Target, the serine-protein kinase RsbW from Oceanospirillales: MTDKASQQPSQTLTLSIDSRLEDTVLVAMAVRGVCAMTAMSQKELNRMELCVVEVVNNAIEHAYQGRSGHRIEVELIYSPEENLEIVVSDYGSAMPEEVRPENKKELVVPDPHNPDTLLASGRGLAIVEKLMDHIHYQSHEGRNSFHMFRAL

Starting minibinder, 73 residues: MTIKERLVELFRDAGGNSKIELRKEGGDNILTSEIVNPDGEDLSEEELEKIYERHADIMIDVVEEFQRRVREQ

Modelled complex:
């Protein structure tokens, strides 16, 4: 028998951007470029792009109170034919525990005709939970990370 | 509008610096590019536009290299 650990091949694209809402277009372009290699339809690509941008905007609002000049890190970790993991990290204030996705029992139902229910109310992350197979939030030693997983 | 044209507009309007990395599985960088928005008061509009075009090309090249590596595995 062998005990060699099997290494799953993955590729990671990492962006480090300023906490400016305008710079999220870099993230959107990277997400589309990675997702274009999957079997996702154009509609699914648009939703993935929106999902990641919403998480980045949420980090800017919660971690940095909307202020620019701070660091947002985005990792796109692609394991072909297995999954896509997207990690959005910041170095600001952590989300209060009661609003983190893994601790909340109910989420505001998104209404695409009311943008306040999507993100600006602080709970637009409900759309993320609908589009991703798993999400969770970590806060450790000044670094906060929002992890998103989608099976392919 | 093309993807490159959108990126040039981003870099023209951006006030921050960005870093783009393509990493090997679990560790080593394969390609790292820093995209530094110029603060230069001495640069002409033509020189600035060339910088923005170079930054857009870097972003496109990193994404295309990522795609190429995935296809080869």
């Amino acid at each position: 028998m062998t005990d060699k650990a099997s290494q799953q091949p993955s590729q990671t694209l990492t962006l480090s951007i300023d906490s400016r809402l305008e710079d999220t277009v870099l993230v959107a372009m990277a997400v589309r470029g990675v997702c274009a290699m999957t079997a996702m339809s154009q509609k699914e690509l648009n939703r993935m792009e929106l999902c990641v941008v919403e998480v980045v905007n949420n980090a800017i609002e919660h971690a940095y109170q909307g202020r620019s000049g701070h660091r947002i890190e985005v990792e796109l970790i692609y394991s072909p034919e297995e999954n896509l993991e997207i990690v959005v990290s910041d170095y600001g204030s952590a989300m209060p525990e009661e609003v983190r996705p893994e601790n909340k029992k109910e989420l505001v139902v998104p209404d695409p005709h009311n943008p306040d229910t999507l993100l600006a109310s602080g709970r637009g992350l409900a759309i993320v939970e609908k589009l991703m197979d798993h999400i969770h939030y970590q806060s450790h030693e000044g670094r906060n990370s929002f992890h998103m997983f989608r099976a392919l | 509008m093309t993807i490159k044209e959108r990126l040039v507009e981003l870099f023209r309007d951006a006030g921050g610096n960005s870093k783009i990395e393509l990493r090997k599985e679990g560790g080593d960088n394969i390609l790292t590019s820093e995209i530094v928005n110029p603060d230069g008061e001495d640069l002409s509009e033509e020189e600035l536009e060339k910088i923005y075009e170079r930054h857009a090309d870097i972003m496109i090249d990193v994404v295309e290299e990522f795609q190429r590596r995935v296809r080869e595995q």

The site spanned a target helix, from V25 to M37, and the neighbouring strands. The binder's first helix met target V25, L26 and M29, while its second ran from target L26 to a largely nonpolar patch around L13, V34, M37 and Y78. Every structure and outcome described here was computed rather than measured. Each trial made replacements in the parent sequence, meaning the best binder up to that point.

Trial 1 was F66->M + Q67->E + V70->Y, in the second helix. Binder F66 and V70 had covered the patch around target M37 and Y78, and binder Q67 had hydrogen-bonded to the backbone of target G33. The takeaway was that predicted binding deteriorated. The variant could not be placed reliably. Reshaping three contacting side chains probably spoiled the fit, though their effects could not be separated.

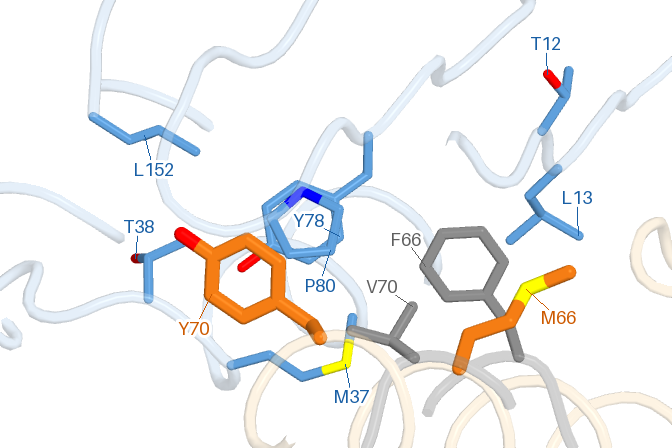
F66->M + V70->Y on the parent's pose near target L13, M37 and Y78, with old side chains gray, new ones orange and target residues blue. Dashes in these pictures mark polar contacts in a single prediction; a bond that most other predictions lack is treated as absent in the text.

Trial 2 was G15->M + M59->I + V63->K. The loop glycine had grazed target R20; in the second helix, the methionine had rested on target L26, M29 and A30, and the valine on target G33. Against the target, this variant was predicted to perform worse than the parent sequence. Its position was uncertain. One possible cause was a long, charged lysine where the helices approached closely.

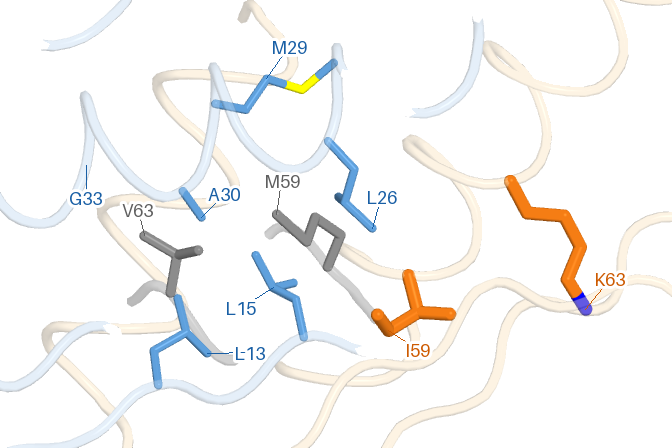
M59->I + V63->K beside target L26, M29, A30 and G33.

Trial 3 was I20->E, at a position in the binder's first strand with no consistent target contact. Put simply, the binder was expected to stick much less tightly. No dependable pose emerged, and lost contacts could not explain the result. The charge may have disturbed a nonpolar environment needed for folding or docking.

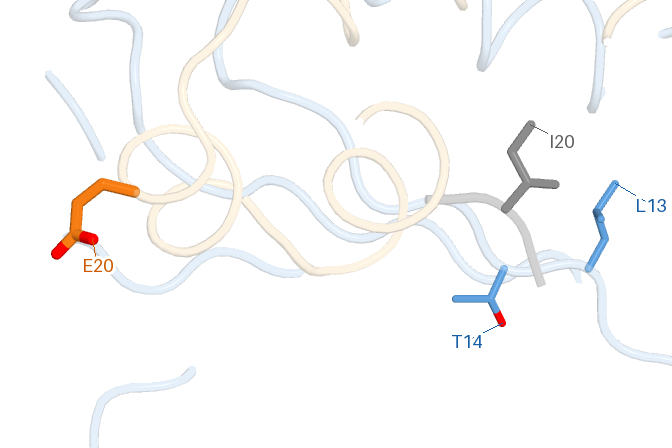
I20->E on the parent's pose, near target L13 and T14.

Trial 4 was K19->T + R23->N + F66->V. In the first strand, the lysine had brushed target S16 and the arginine had lain against target T14; the phenylalanine had covered the nonpolar patch. In this binder, the replacements left predicted binding about the same, and they were not kept. The pose differed, with binder V66 on target L26 and neither new strand residue engaged. A different docking may have offset the lost contacts.

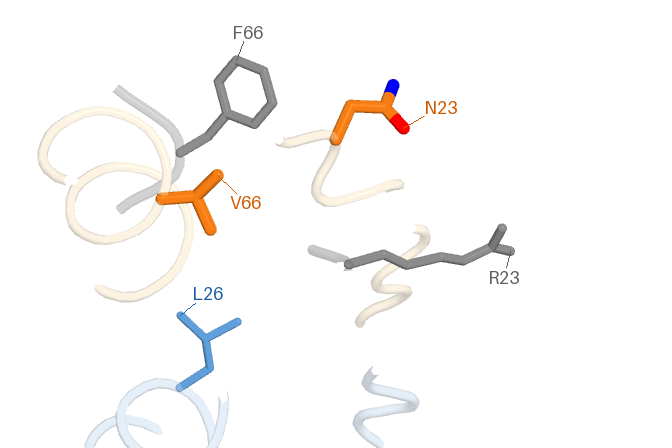
F66->V + R23->N with target L26, the parent overlaid on the new pose.

Trial 5 was Q67->T. The glutamine had hydrogen-bonded to the backbone of target G33 and leaned on target M37. Here the takeaway was weaker predicted binding. The model left the placement unresolved. Threonine was probably too short to make the same bond, and its branched side chain generally suits helices less well.

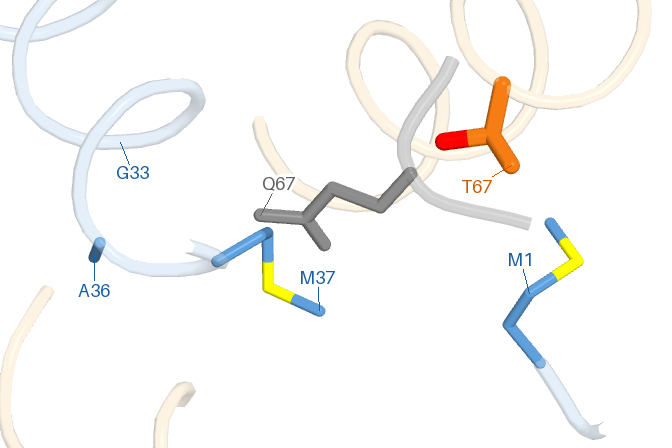
Q67->T near target G33, A36 and M37.

Trial 6 was S18->M + E25->S + V70->A. In the first strand, the serine had skimmed target D23 and L26, and the glutamate had lacked a regular partner. The valine had sat among target Q11, M37, Y78 and P80. The variant performed worse than the parent sequence in the prediction. No trustworthy pose resulted. Alanine may have underfilled the valine's site, although the strand replacements could also have contributed.

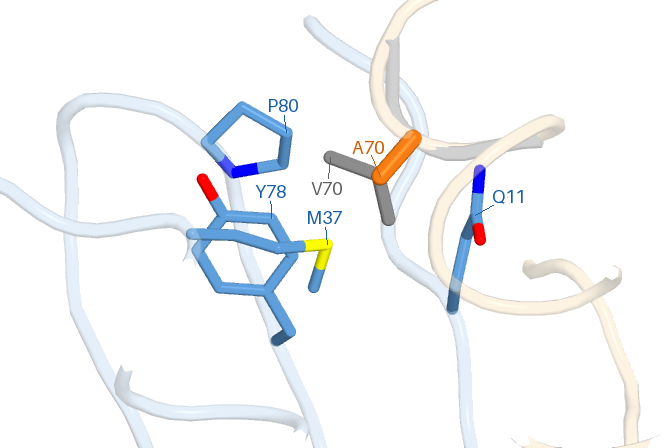
V70->A among target Q11, M37, Y78 and P80.

Trial 7 was R23->Y + V70->I, changing the strand residue against target T14 and the same helical valine near target Y78. In short, this binder was expected to hold less tightly. Its docking was again uncertain. Since smaller and larger residues at binder position 70 had now accompanied losses, a size preference was plausible, but none was tested alone.

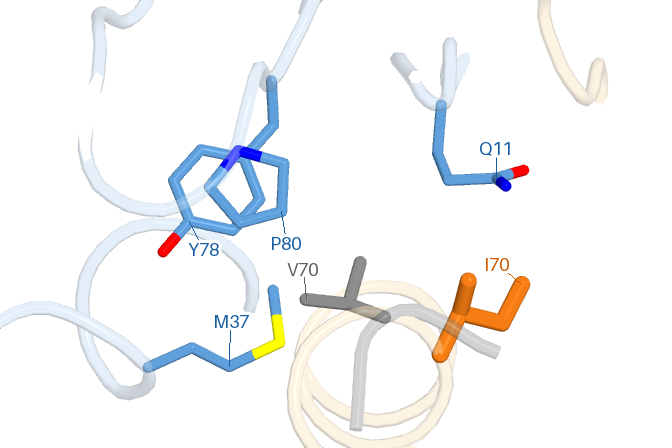
V70->I on the parent's pose, with target Q11, M37, Y78 and P80.

Trial 8 was I3->Y + E25->S + Q73->N. The first-helix isoleucine had only just reached target M29, the strand glutamate had made no lasting contact, and the terminal glutamine had hydrogen-bonded to target Q11. Together the replacements greatly boosted predicted binding, and this variant became the parent sequence.

Binder Y3 lay over target M29 and G33 and hydrogen-bonded to the M29 backbone, while binder S25 paired backbone to backbone with target T12. Binder N73 only grazed target Q8 and Q11. Elsewhere, binder V63 gained target V34, and binder F66 traded target M37 for L76. The tyrosine anchor and strand pairing both looked helpful, but this trial could not divide the credit.

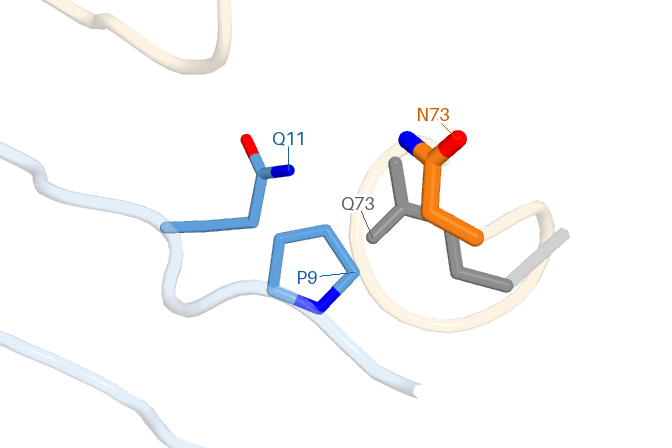
Q73->N near target P9 and Q11.

Trial 9 was E21->D + L22->D. In the new parent, the glutamate's backbone had paired with target S16, and the leucine had rested on target L15. The upshot was a sharp deterioration in predicted binding. Neither aspartate held a contact, and the backbone bonds from binder R23 and S25 to target T14 and T12 also vanished. Aspartate is a poor strand former and cannot replace leucine's nonpolar surface, which probably unzipped the pairing.

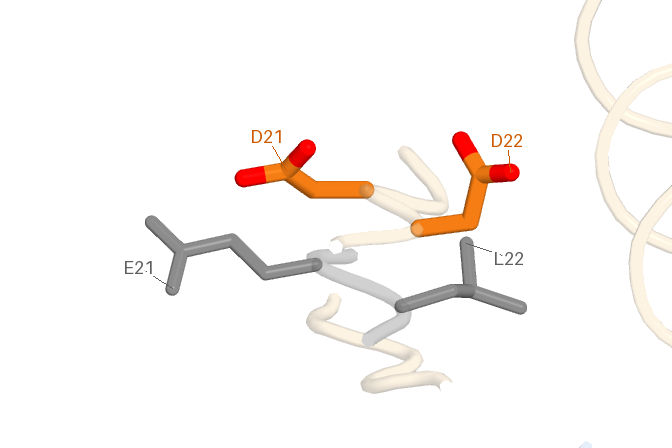
E21->D + L22->D, the parent overlaid on the new pose, with no target residue close enough to draw.

Trial 10 was N17->E + R69->H + N73->L. Binder N17 had lightly touched target R20, the second-helix arginine had hydrogen-bonded to target Q11, and binder N73 had brushed target Q8 and Q11. Against the target, the variant was computed to perform far worse than the parent sequence. It had no reliable placement. Histidine's shorter reach may have cost the hydrogen bond, but the cause remained unclear.

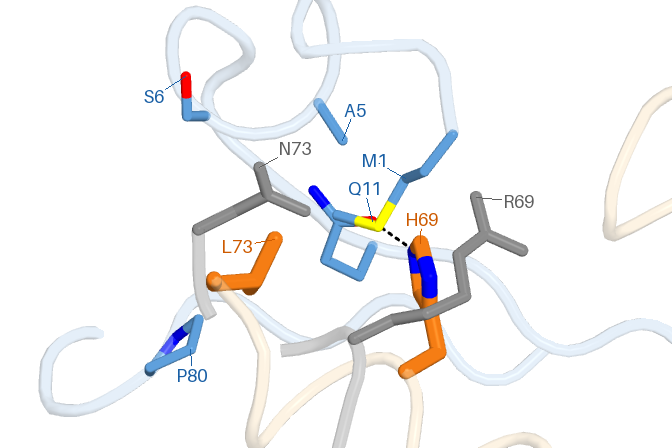
N73->L + R69->H near target A5, S6, Q11 and P80.

Trial 11 was A14->D + I20->Y + E21->F. The first-helix alanine had bonded through its backbone to target R20, the isoleucine now sat against target I17 and L26, and the glutamate had paired with target S16. Put simply, the binder was predicted to stick less tightly. Binder D14 formed a salt bridge with target R20 but approached the like-charged target D23. Binder F21 kept the backbone pairing, whereas binder Y20 scarcely reached target S16 and I17. Repulsion and poorer packing may have outweighed the salt bridge.

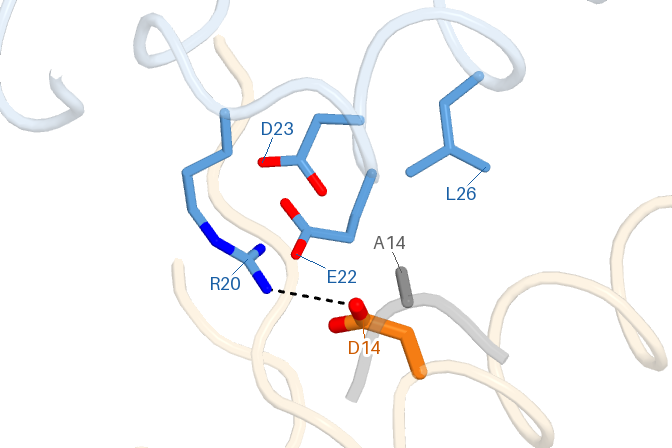
A14->D beside target R20, E22, D23 and L26.

Trial 12 was G16->K, at a loop glycine whose backbone had hydrogen-bonded to target R20. In this binder, the replacement boosted predicted binding and was carried forward. The lysine merely grazed target R20. Binder I20 gained target V27, while binder L10 and V63 lost target L26 and A30, respectively. The lysine's own contacts did not explain the gain; a less flexible loop may have seated the strand better.

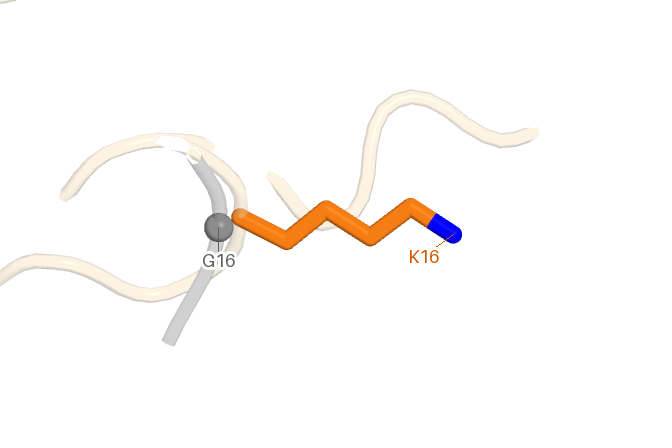
G16->K, with no target residue within drawing range.

Trial 13 was Y3->M. The tyrosine had covered target M29 and G33 and bonded to the M29 backbone. The takeaway was a steep fall in predicted binding. Methionine touched both target residues, and binder V63 regained target A30, but the hydrogen bond was gone. This single replacement suggested that tyrosine's hydroxyl, perhaps with its rigid ring, supplied something that nonpolar contact alone could not.

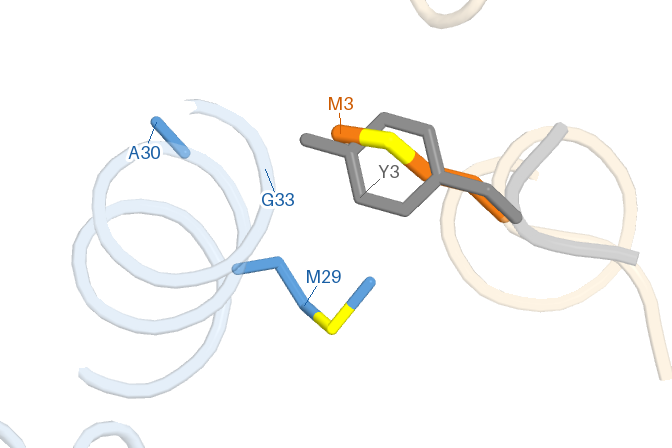
Y3->M against target M29, A30 and G33.

Trial 14 was S18->R + I20->V + N73->L. The serine had hydrogen-bonded to target D23, the isoleucine had nestled among target I17, L26 and V27, and the asparagine had skimmed target Q11. As modelled, the variant performed worse than the parent sequence. Binder R18 formed a salt bridge with target D23 but lay against the positive target R20. Binder V20 lost contact, and binder L73 met target Q11, Y78 and P80. The pose shifted so that binder L31 and S33, instead of R23 and E21, paired with target T14 and S16, apparently a poorer arrangement.

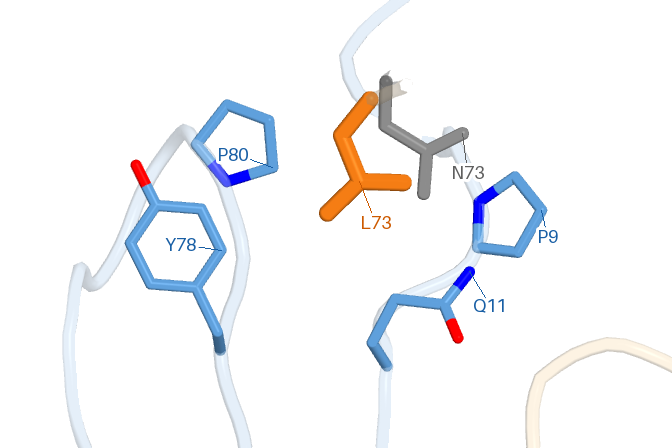
N73->L near target P9, Q11, Y78 and P80.

Trial 15 was L10->D + K24->I. The first-helix leucine had lain on target V25 and M29, and the strand lysine had brushed target T12 and L13. In plain terms, the binder was expected to stick more tightly, and it became the parent sequence. Binder D10 retained only target V25, and binder I24 lightly touched target Q11, T12 and L13. These contacts did not account for the gain, though isoleucine's preference for strands may have helped.

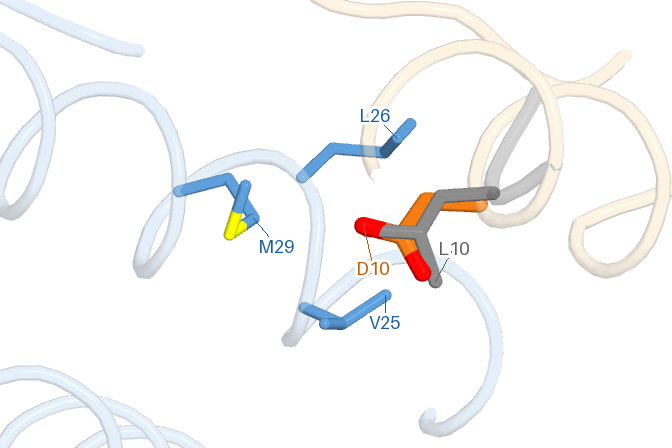
L10->D beside target V25, L26 and M29.

Trial 16 was G27->E, at a loop glycine that had made glancing contact with target Q11. The replacement greatly reduced predicted binding. The glutamate found no stable partner, and the binder docked differently. Glycine may have allowed a backbone turn that glutamate could not easily adopt.

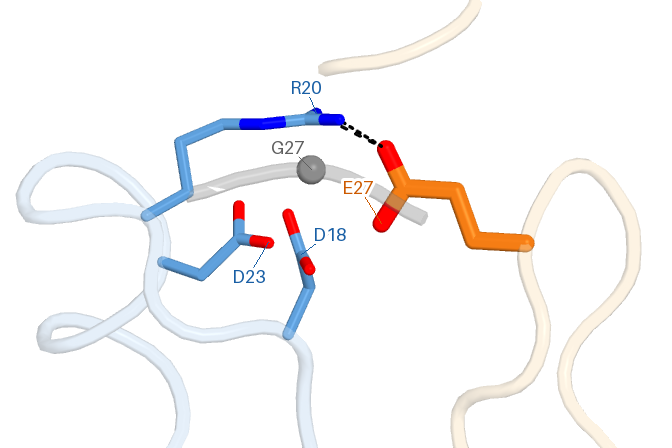
G27->E with target D18, R20 and D23, the parent overlaid on the new pose.

Trial 17 was V63->I + Q67->K + N73->Q. The valine had rested on target G33 and V34, the glutamine had engaged target G33 and M37, and the asparagine had grazed target Q8 and Q11. The takeaway was that predicted binding held roughly steady, so the parent sequence stayed. Binder I63 added target A30, binder K67 kept the bond to the target G33 backbone and added target V34, and binder Q73 remained peripheral. Unlike threonine, lysine apparently had the reach to stand in for glutamine.

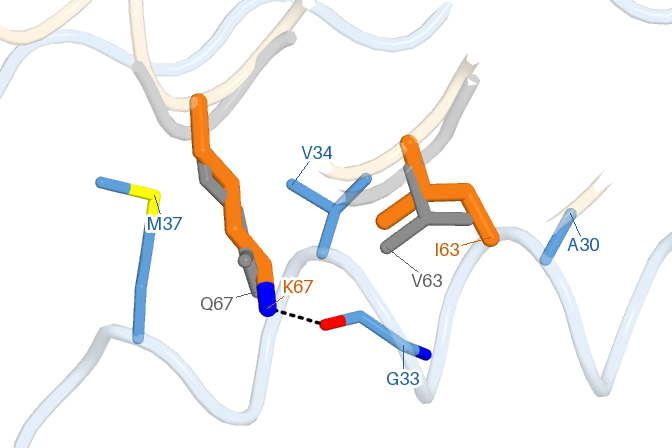
Q67->K + V63->I against target A30, G33, V34 and M37.

Trial 18 was E64->K, at a second-helix position without a persistent target contact. The variant was predicted to perform on par with the parent sequence and was not kept. Lysine found no partner either, which probably explained why reversing the charge mattered little.

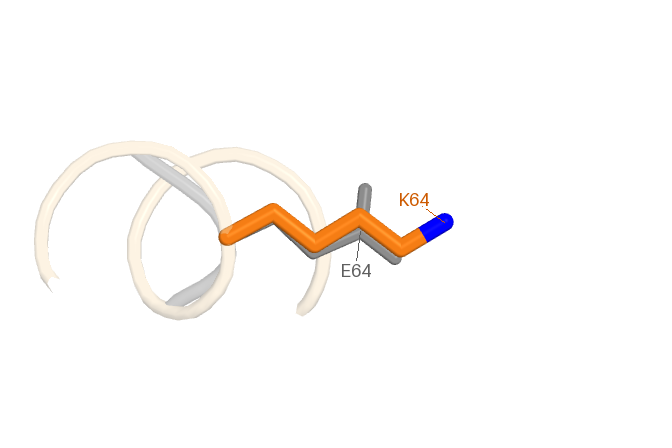
E64->K, with no target residue near enough to show.

Trial 19 was I20->V + F66->S. The isoleucine had contacted target I17, L26 and V27, and the phenylalanine target Q11, T12, L13, V34 and Y78. Put simply, the binder was expected to stick far less tightly. It took another pose, with binder V20 disengaged and binder S66 on target L26. Shrinking both nonpolar anchors probably left too little to hold the earlier orientation.

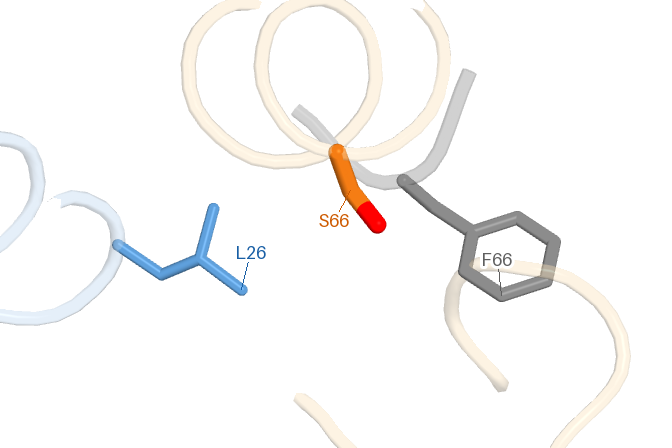
F66->S with target L26, the parent overlaid on the new pose.

The best design was the trial 15 variant, carrying I3->Y + L10->D + G16->K + K24->I + E25->S + Q73->N. Its predicted binding was far better than that of the start, and its interface was modelled with confidence.

Final sequence: MTYKERLVEDFRDAGKNSKIELRISGGDNILTSEIVNPDGEDLSEEELEKIYERHADIMIDVVEEFQRRVREN

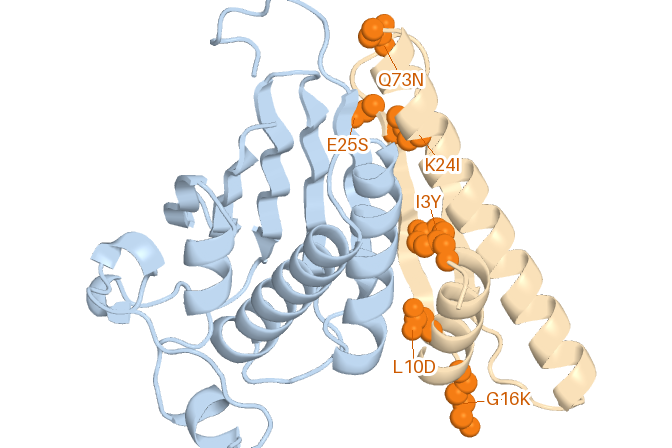
The final complex, target pale blue and binder pale orange, with side chains that differ from the start as orange spheres.

The predictions favored a binder that paired with the target's strand while covering the adjacent helix. The backbones of binder E21, R23 and S25 bonded to target S16, T14 and T12. Alongside them, nonpolar binder I20 met target I17, L26 and V27, and binder L22 met target L15. Polar contacts linked binder S18, E21 and R6 to target D23, R71 and E49, respectively.

In the binder's helices, the predictions favored tyrosine at position 3, bonding to the backbone of target M29, and a long hydrogen-bond donor at 67, reaching that of target G33. Nonpolar binder L7, F11, M59 and V63 lined the target helix, and binder F66 and V70 covered the patch around target Y78, although none of these was tested alone. Lysine was preferred to glycine at binder position 16, and position 64 accepted either charge. The predictions argued against acidic residues at binder positions 20 and 27, paired aspartates at 21 and 22, methionine at 3, threonine at 67, and shrinking 20 and 66 together. More tentatively, they disfavored new charges beside target R20 and D23, where attracting one brought a like charge close to the other.